# A nanobody against ribosomal protein bS20

The surface this nanobody covered was made of two helical stretches and the loops just beyond them, where a few hydrocarbon side chains lay among lysines and an arginine. It belonged to bS20, a small ribosomal subunit protein from Fibrobacterota. All structures here were computed, and every effect on binding was a judgement drawn from a model's rating of the interface, not a measurement.

Target sequence: MPSHKSCRKRIATSKKQNVRNRTAKSRMNTAIKRVLSAKDSTSAQTELKNAYSVIDKTAQAGIIHRNMAANRKASLAKAVRKIGA

Starting nanobody: EVQLVESGGGLVQAGGSLRLSCAASGRTSSIYTMGWFRQAPGKERTFVARILWDNGKAYYADSVKGRFTISRDNAKNTVYLQMNSLKPEDTAIYYCAAIVILPDGDVLDYWGQGTQVTVSS

Predicted complex (target, then binder):
């Protein structure tokens, strides 16, 4: 399978995309965790702005669809209201 | 999917104590934080306390600080709320909640059915 020149190129390109995808998803999850570990509503709102930026950048890089980015932001905003403001 | 079951509610005189328990079952490995909310008759559900699952850091509503203590037992997937110096104003249905973060970044919340706490004067 990977012995063909075009197969090797396609496999190598797919590996690079998978690393980018895992790195971006990890960055996104770290930002989400920072929001959910905030001690109060004020600091949670500050971290939420950073998480929105990270989620949007992930979508701009084509790693997630824009509809998924919107869903993640909405779910996170809902969770922030429950943190204890 | 996570199921939450509360227990430990009841009737108690003012100044008394109760301990609530909330056991989580199902796909509990993704739980990030658990906590307690309460709803008095005719009022909105309000935050009481929460605890971060991996480091045990706890946060409290101002109205319960110094009287209530949240703790967790990771091996039993259970969170506790020790309620001391209870006041009639603490009368409410107490709901357990869990926040789950999925590997794809989705954030889900799960709720128990609630347990009644009634504090008589």
């Amino acid at each position: 399978m990977p012995s063909h020149k075009s197969c090797r190129k396609r496999i190598a390109t797919s590996k690079k995309q998978n690393v980018r995808n895992r790195t971006a998803k990890s960055r996104m999850n770290t930002a989400i965790k920072r929001v959910l570990s905030a001690k109060d509503s004020t600091s949670a709102q500050t971290e939420l702005k950073n998480a929105y930026s990270v989620i949007d950048k992930t979508a701009q890089a084509g790693i997630i669809h824009r509809n998924m980015a919107a869903n993640r932001k909405a779910s996170l905003a809902k969770a922030v209201r429950k943190i204890g403001a | 999917e996570v199921q939450l079951v509360e227990s430990g509610g009841g009737l108690v005189q003012a100044g008394g104590s109760l301990r609530l328990s909330c056991a989580a079952s199902g796909r509990t490995s993704s739980i990030y934080t658990m906590g307690w909310f309460r709803q008095a008759p005719g009022k909105e559900r309000t935050f009481v306390a929460r605890i971060l699952w991996d480091n045990g850091k706890a946060y409290y509503a101002d109205s319960v600080k110094g009287r209530f203590t949240i703790s967790r037992d990771n091996a039993k997937n259970t969170v506790y709320l020790q309620m001391n110096s209870l006041k009639p104003e603490d009368t409410a249905i107490y709901y357990c909640a869990a926040i789950v973060i999925l590997p794809d970044g989705d954030v889900l919340d799960y709720w128990g059915q609630g347990t009644q706490v009634t504090v008589s004067s």

Numbering ran sequentially along each chain, without an antibody scheme. Each step made one swap in the binder and was compared with the incumbent, the best design up to then.

## Tyr32Phe

We began in CDR1, where Tyr32 rested against the target's Lys33 and Leu36. Removing its hydroxyl was predicted to be beneficial, and Phe32 entered the incumbent. The ring kept the same partners, so a wholly nonpolar side chain probably suited the leucine and the lysine's hydrocarbon stem better.

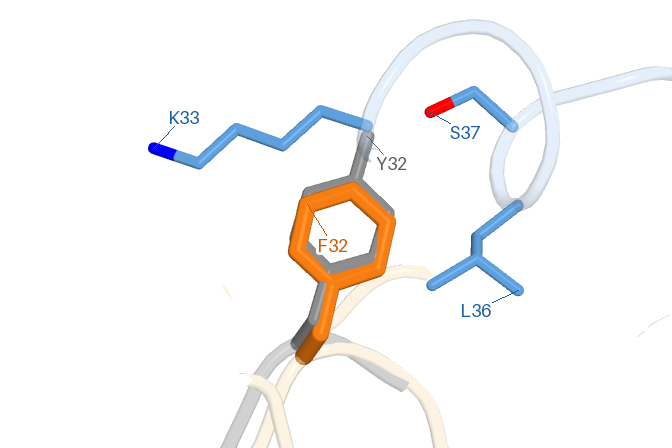
Tyr32Phe beside target Lys33, Leu36 and Ser37, with the old side chain gray, the new one orange and the target blue. Dashes in these pictures mark polar contacts in a single prediction; the text counts only contacts that most of the models share.

## Phe32Leu

That ring, lying on target Lys33 and Leu36, was next exchanged for leucine. The prediction was deleterious, and Phe32 stayed. Leucine reached the same residues, but the binder's Arg50 and Tyr59 lost hydrogen bonds to the backbone of Leu36 and Ser37, while CDR3 gained contacts around target Asn29. The flat ring may have seated the binder better.

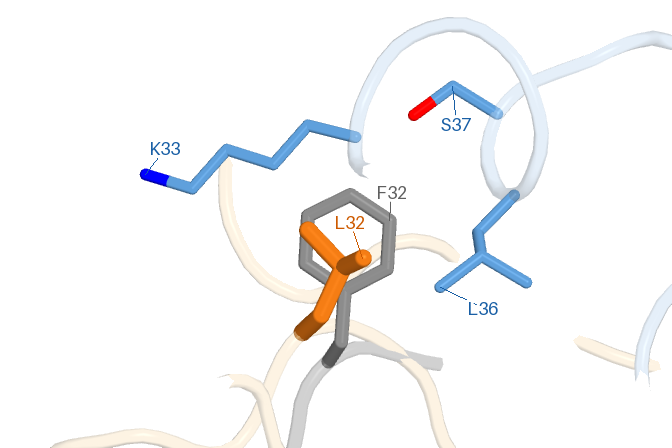
Phe32Leu with target Lys33, Leu36 and Ser37.

## Leu52Phe

In CDR2, Leu52 touched the target's Ser37. Phenylalanine here was predicted to be deleterious and was dropped. It still met Ser37, but the same backbone hydrogen bonds from Arg50 and Tyr59 vanished, as though the extra bulk had pushed its neighbours away.

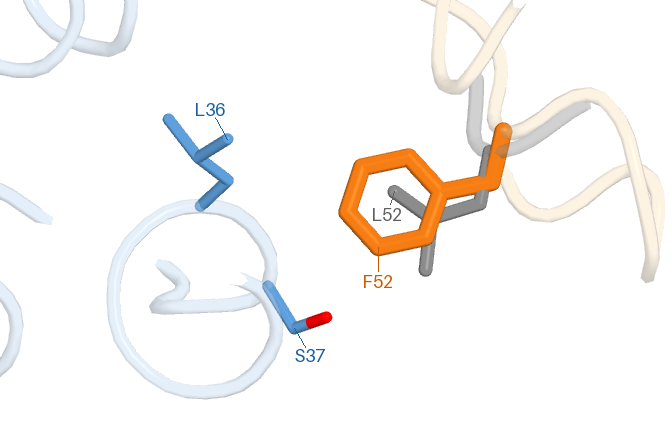
Leu52Phe with target Leu36 and Ser37.

## Asp106Leu

Asp106, in CDR3, formed a salt bridge with target Arg72 and a hydrogen bond with Ser75. Replacing it with leucine proved beneficial in the prediction, giving a new incumbent. Leu106 lay against Arg72 without either polar bond, while the binder's Val107 gained a backbone hydrogen bond to Ser75 and contact with Leu76. Closer nonpolar packing apparently outweighed the lost charge pair.

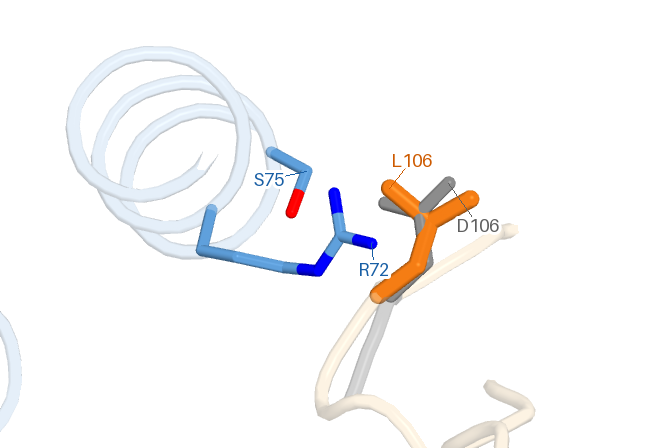
Asp106Leu with target Arg72 and Ser75.

## Tyr59Trp

Tyr59 of CDR2 hydrogen-bonded to the target's Ser37 backbone and leaned on Lys39. Tryptophan was predicted to be neutral, so tyrosine remained. The larger ring touched both residues without the hydrogen bond, perhaps making up for it with surface.

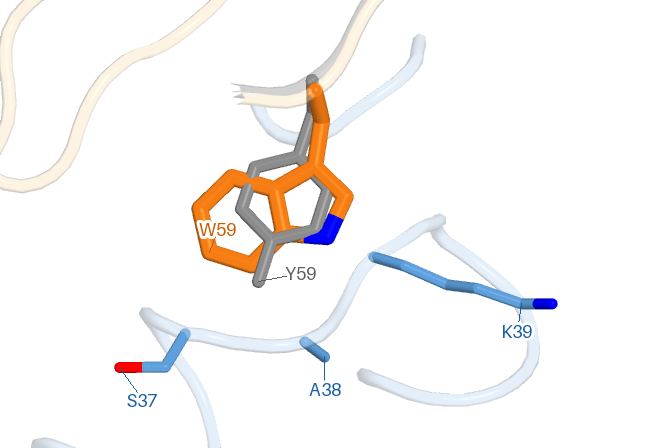
Tyr59Trp with target Ser37, Ala38 and Lys39.

## Arg50Lys

Nearby in CDR2, Arg50 donated a hydrogen bond to the backbone of target Ala38. A swap to lysine came out as neutral in the model and was not kept. Lys50 bonded to the backbone of Leu36 and Ala38, suggesting that either long, positive side chain could serve the carbonyls at this helix end.

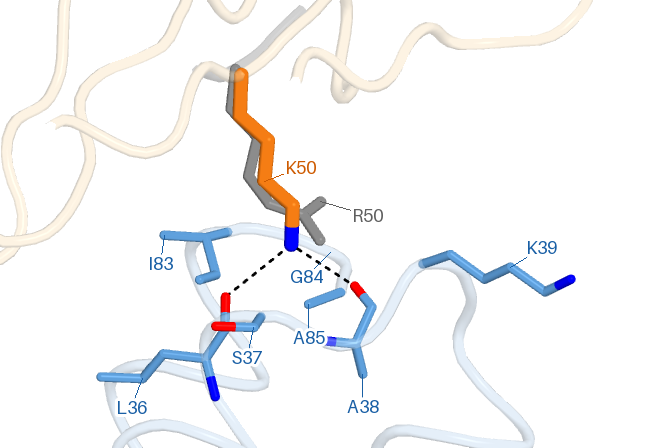
Arg50Lys with target Leu36 through Lys39 and Ile83 through Ala85.

## Arg50Gln

Glutamine was then tried in place of the same arginine and its bond to target Ala38. This was predicted to be deleterious, and Arg50 stayed. Shorter and uncharged, Gln50 only grazed Leu36 and Ser37, so reach, charge or both seemed to matter.

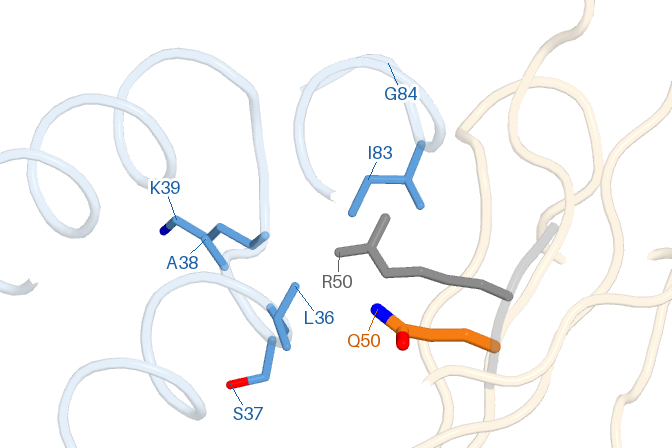
Arg50Gln with target Leu36 through Lys39, Ile83 and Gly84.

## Val107Tyr

Val107 of CDR3 nestled among target Leu36, Ser75 and Leu76, its backbone bonded to Ser75. Tyrosine was predicted to be strongly deleterious and was rejected. The model could no longer place the binder with confidence, leaving no contacts to trust. The ring was plausibly too large for this spot between the helices.

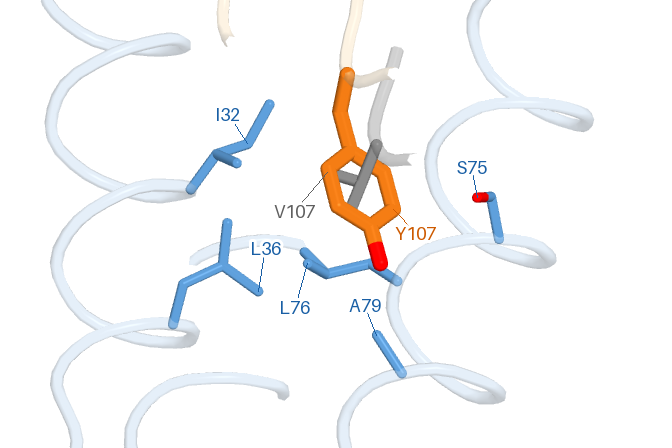
Val107Tyr with target Ile32, Leu36, Ser75, Leu76 and Ala79.

## Pro103Asn

The backbone of Pro103, in CDR3, hydrogen-bonded to target Asn29. With asparagine there, the predicted effect was neutral and the incumbent stood. Asn103 hardly touched Asn29, which suggested that the bond had contributed little.

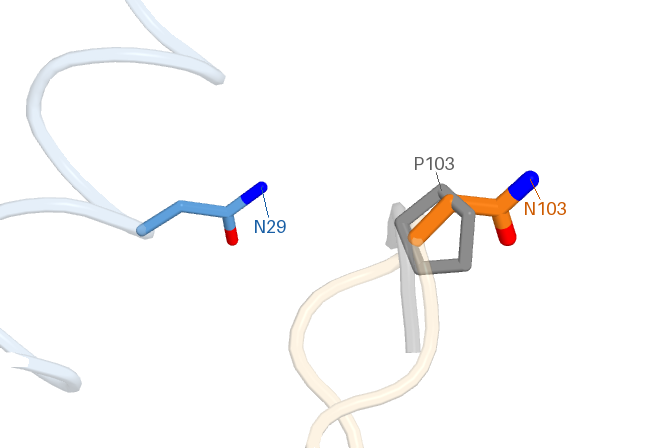
Pro103Asn with target Asn29.

## Gly105Arg

Gly105, further along CDR3, just brushed target Met28, Asn29, Ile32 and Arg72. Arginine was predicted to be neutral and was not carried forward. It bonded to the Lys25 backbone and lay along Met28, Asn29 and Ile32, but the binder's Pro103 lost its bond to Asn29. Gains and losses may have cancelled.

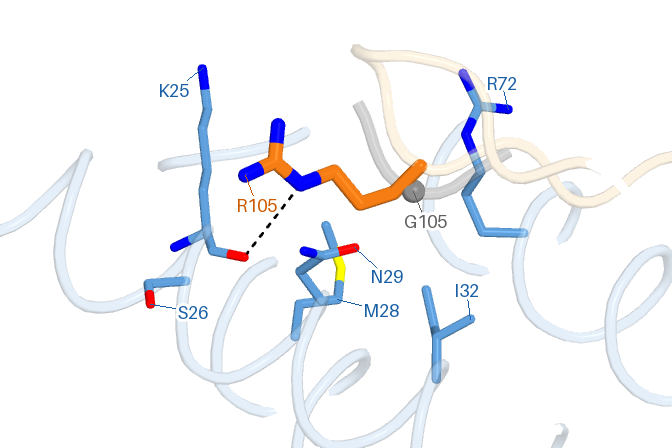
Gly105Arg with target Lys25, Ser26, Met28, Asn29, Ile32 and Arg72.

## Val107Ile

We returned to Val107, set against target Leu36, Ser75 and Leu76, and lengthened it to isoleucine. The model called this deleterious, so valine stayed. Ile107 kept the Ser75 bond and the Leu76 contact but touched Ile32 instead of Leu36, and the binder's Ile99 lost Leu36 too. As with tyrosine, limited room was the likely explanation.

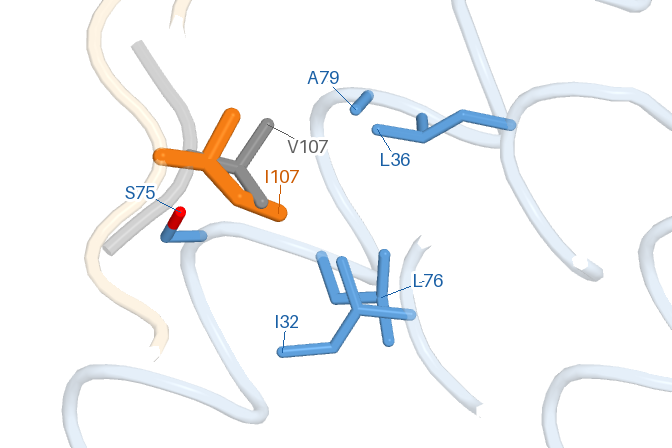
Val107Ile with target Ile32, Leu36, Ser75, Leu76 and Ala79.

## Ile101Leu

Ile101 in CDR3 covered the target's Ile32, Lys33 and Leu36. Its isomer leucine was predicted to be beneficial and joined the incumbent. The partners were unchanged, but the binder's Phe47 now reached target Ala85, and its Asp109 reached Ala79. Moving the branch outward may have let the whole binder settle closer.

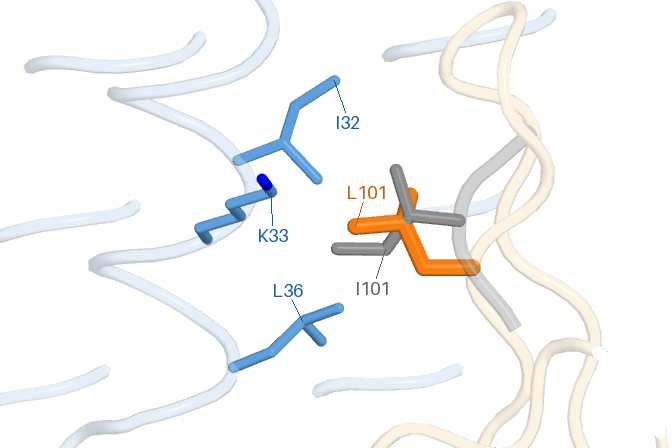
Ile101Leu with target Ile32, Lys33 and Leu36.

## Ser29Asp

The binder's Ser29, in CDR1, had no lasting contact with the target. Aspartate was neutral by prediction and was left out. It found no partner either, so negative charge at a distance seemed to offer little, even to this basic target.

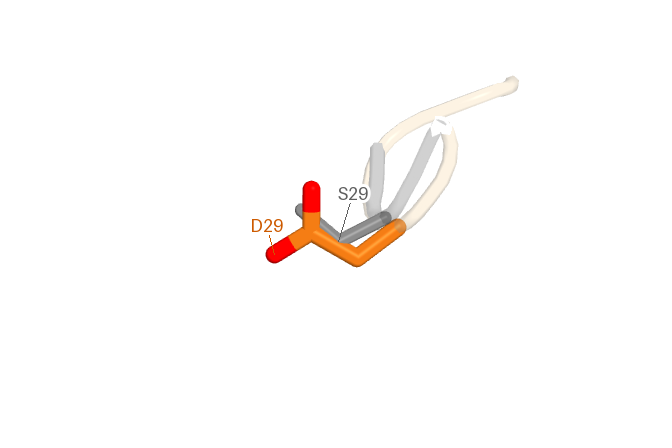
Ser29Asp, with no target residue near enough to draw.

## Asp109Tyr

Asp109 of CDR3 made salt bridges with target Lys78 and Lys82 and touched Ala79. Tyrosine was predicted to be deleterious, and aspartate remained. Tyr109 lay against both lysines and hydrogen-bonded to Lys78, but the salt bridges were gone, as were the binder's contacts from Phe47, Ala97 and Ile99 to Ala85, Lys82 and Ala79, respectively. A compact negative group probably fitted these lysines better.

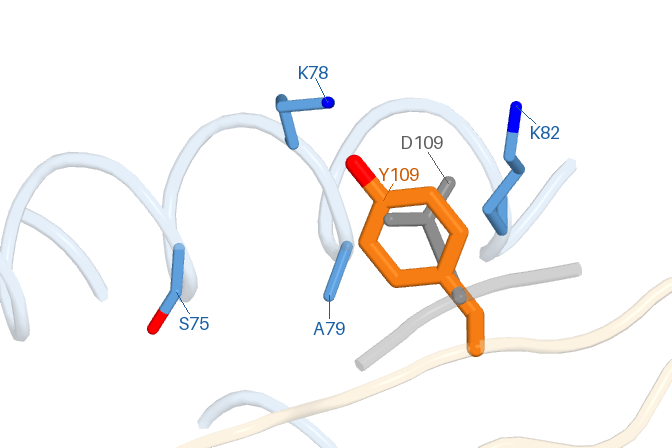
Asp109Tyr with target Ser75, Lys78, Ala79 and Lys82.

## Phe32Leu alongside Leu101 and Leu106

Phe32, still on target Lys33 and Leu36, was changed to leucine in the updated incumbent. Again the predicted effect was deleterious, and the ring stayed. Leu32 kept both partners, and new polar contacts appeared, including a salt bridge from the binder's Asp54 to Lys33. However, packing against target Ala79, Lys82 and Ile83 was lost, which again suggested that the ring helped position the binder.

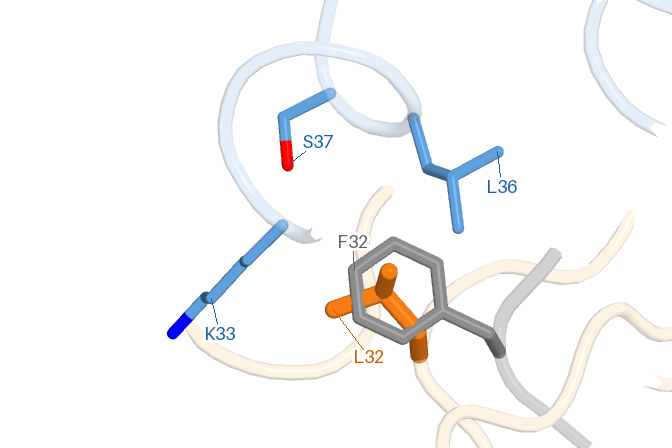
Phe32Leu in the updated binder, with target Lys33, Leu36 and Ser37.

## Tyr59His

Histidine was tried in place of Tyr59, which bonded to the target's Ser37 backbone and touched Lys39. The swap was predicted to be deleterious and was discarded. His59 kept only Lys39, and binder contacts with Ala79, Lys82 and Ala85 fell away. Tryptophan had also given up the hydrogen bond, so histidine's trouble was perhaps a ring too small to stay on Ser37.

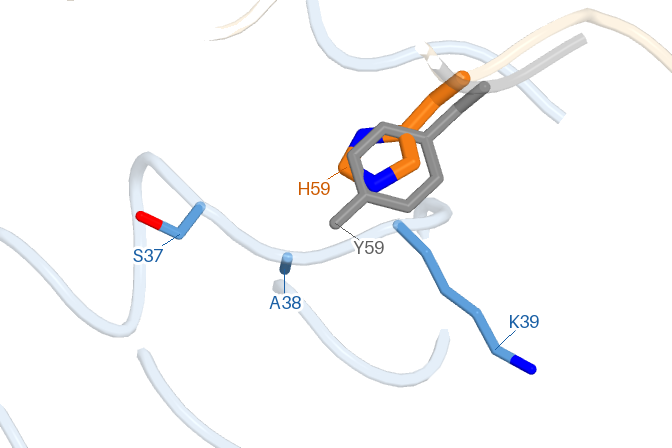
Tyr59His with target Ser37, Ala38 and Lys39.

## Lys57Thr

Lys57 in CDR2 made no persistent contact with the target. For threonine the prediction was neutral, leaving the incumbent in place. Thr57 also stayed clear, and although the binder's Tyr59 picked up target Ala38, the position seemed to matter little.

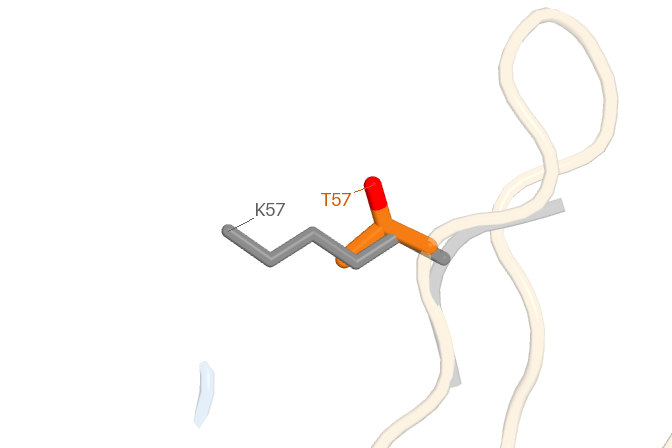
Lys57Thr, with no target residue near enough to draw.

## The resulting design

The best design carried Tyr32Phe, Asp106Leu and Ile101Leu. It was predicted to be far better than the starting nanobody, with a confidently modelled interface.

Final nanobody: EVQLVESGGGLVQAGGSLRLSCAASGRTSSIFTMGWFRQAPGKERTFVARILWDNGKAYYADSVKGRFTISRDNAKNTVYLQMNSLKPEDTAIYYCAAIVLLPDGLVLDYWGQGTQVTVSS

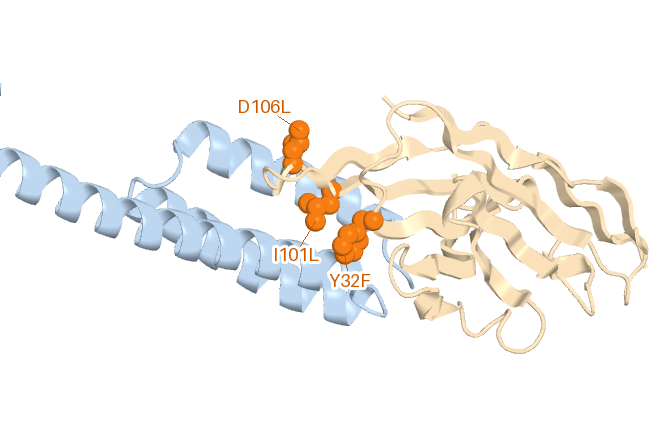
The whole final complex, with the target pale blue, the binder pale orange and the side chains that differ from the start as orange spheres.

## What this target wanted from a binder

The predictions favored well-fitted nonpolar side chains around the target's Ile32, Lys33, Leu36 and Leu76: phenylalanine at binder position 32, leucine at 101 and a small valine at 107. Against target Arg72, they preferred leucine at 106, with the binder's Asp104 still supplying a salt bridge.

At the target's Leu36 to Lys39 turn, they favored arginine or lysine at binder position 50 and a large aromatic, tyrosine or tryptophan, at 59. Target Lys78 and Lys82 were better served by aspartate than tyrosine at 109. The binder's Phe37, Phe47, Ala97, Ile99 and Trp111 also lined the interface but were never varied.

The changes to avoid, by these predictions, were extra bulk at binder positions 52 and especially 107, smaller side chains such as leucine at 32, glutamine at 50 or histidine at 59, and loss of the acid at 109. The swaps tried at 29, 57, 103 and 105 offered no predicted gain.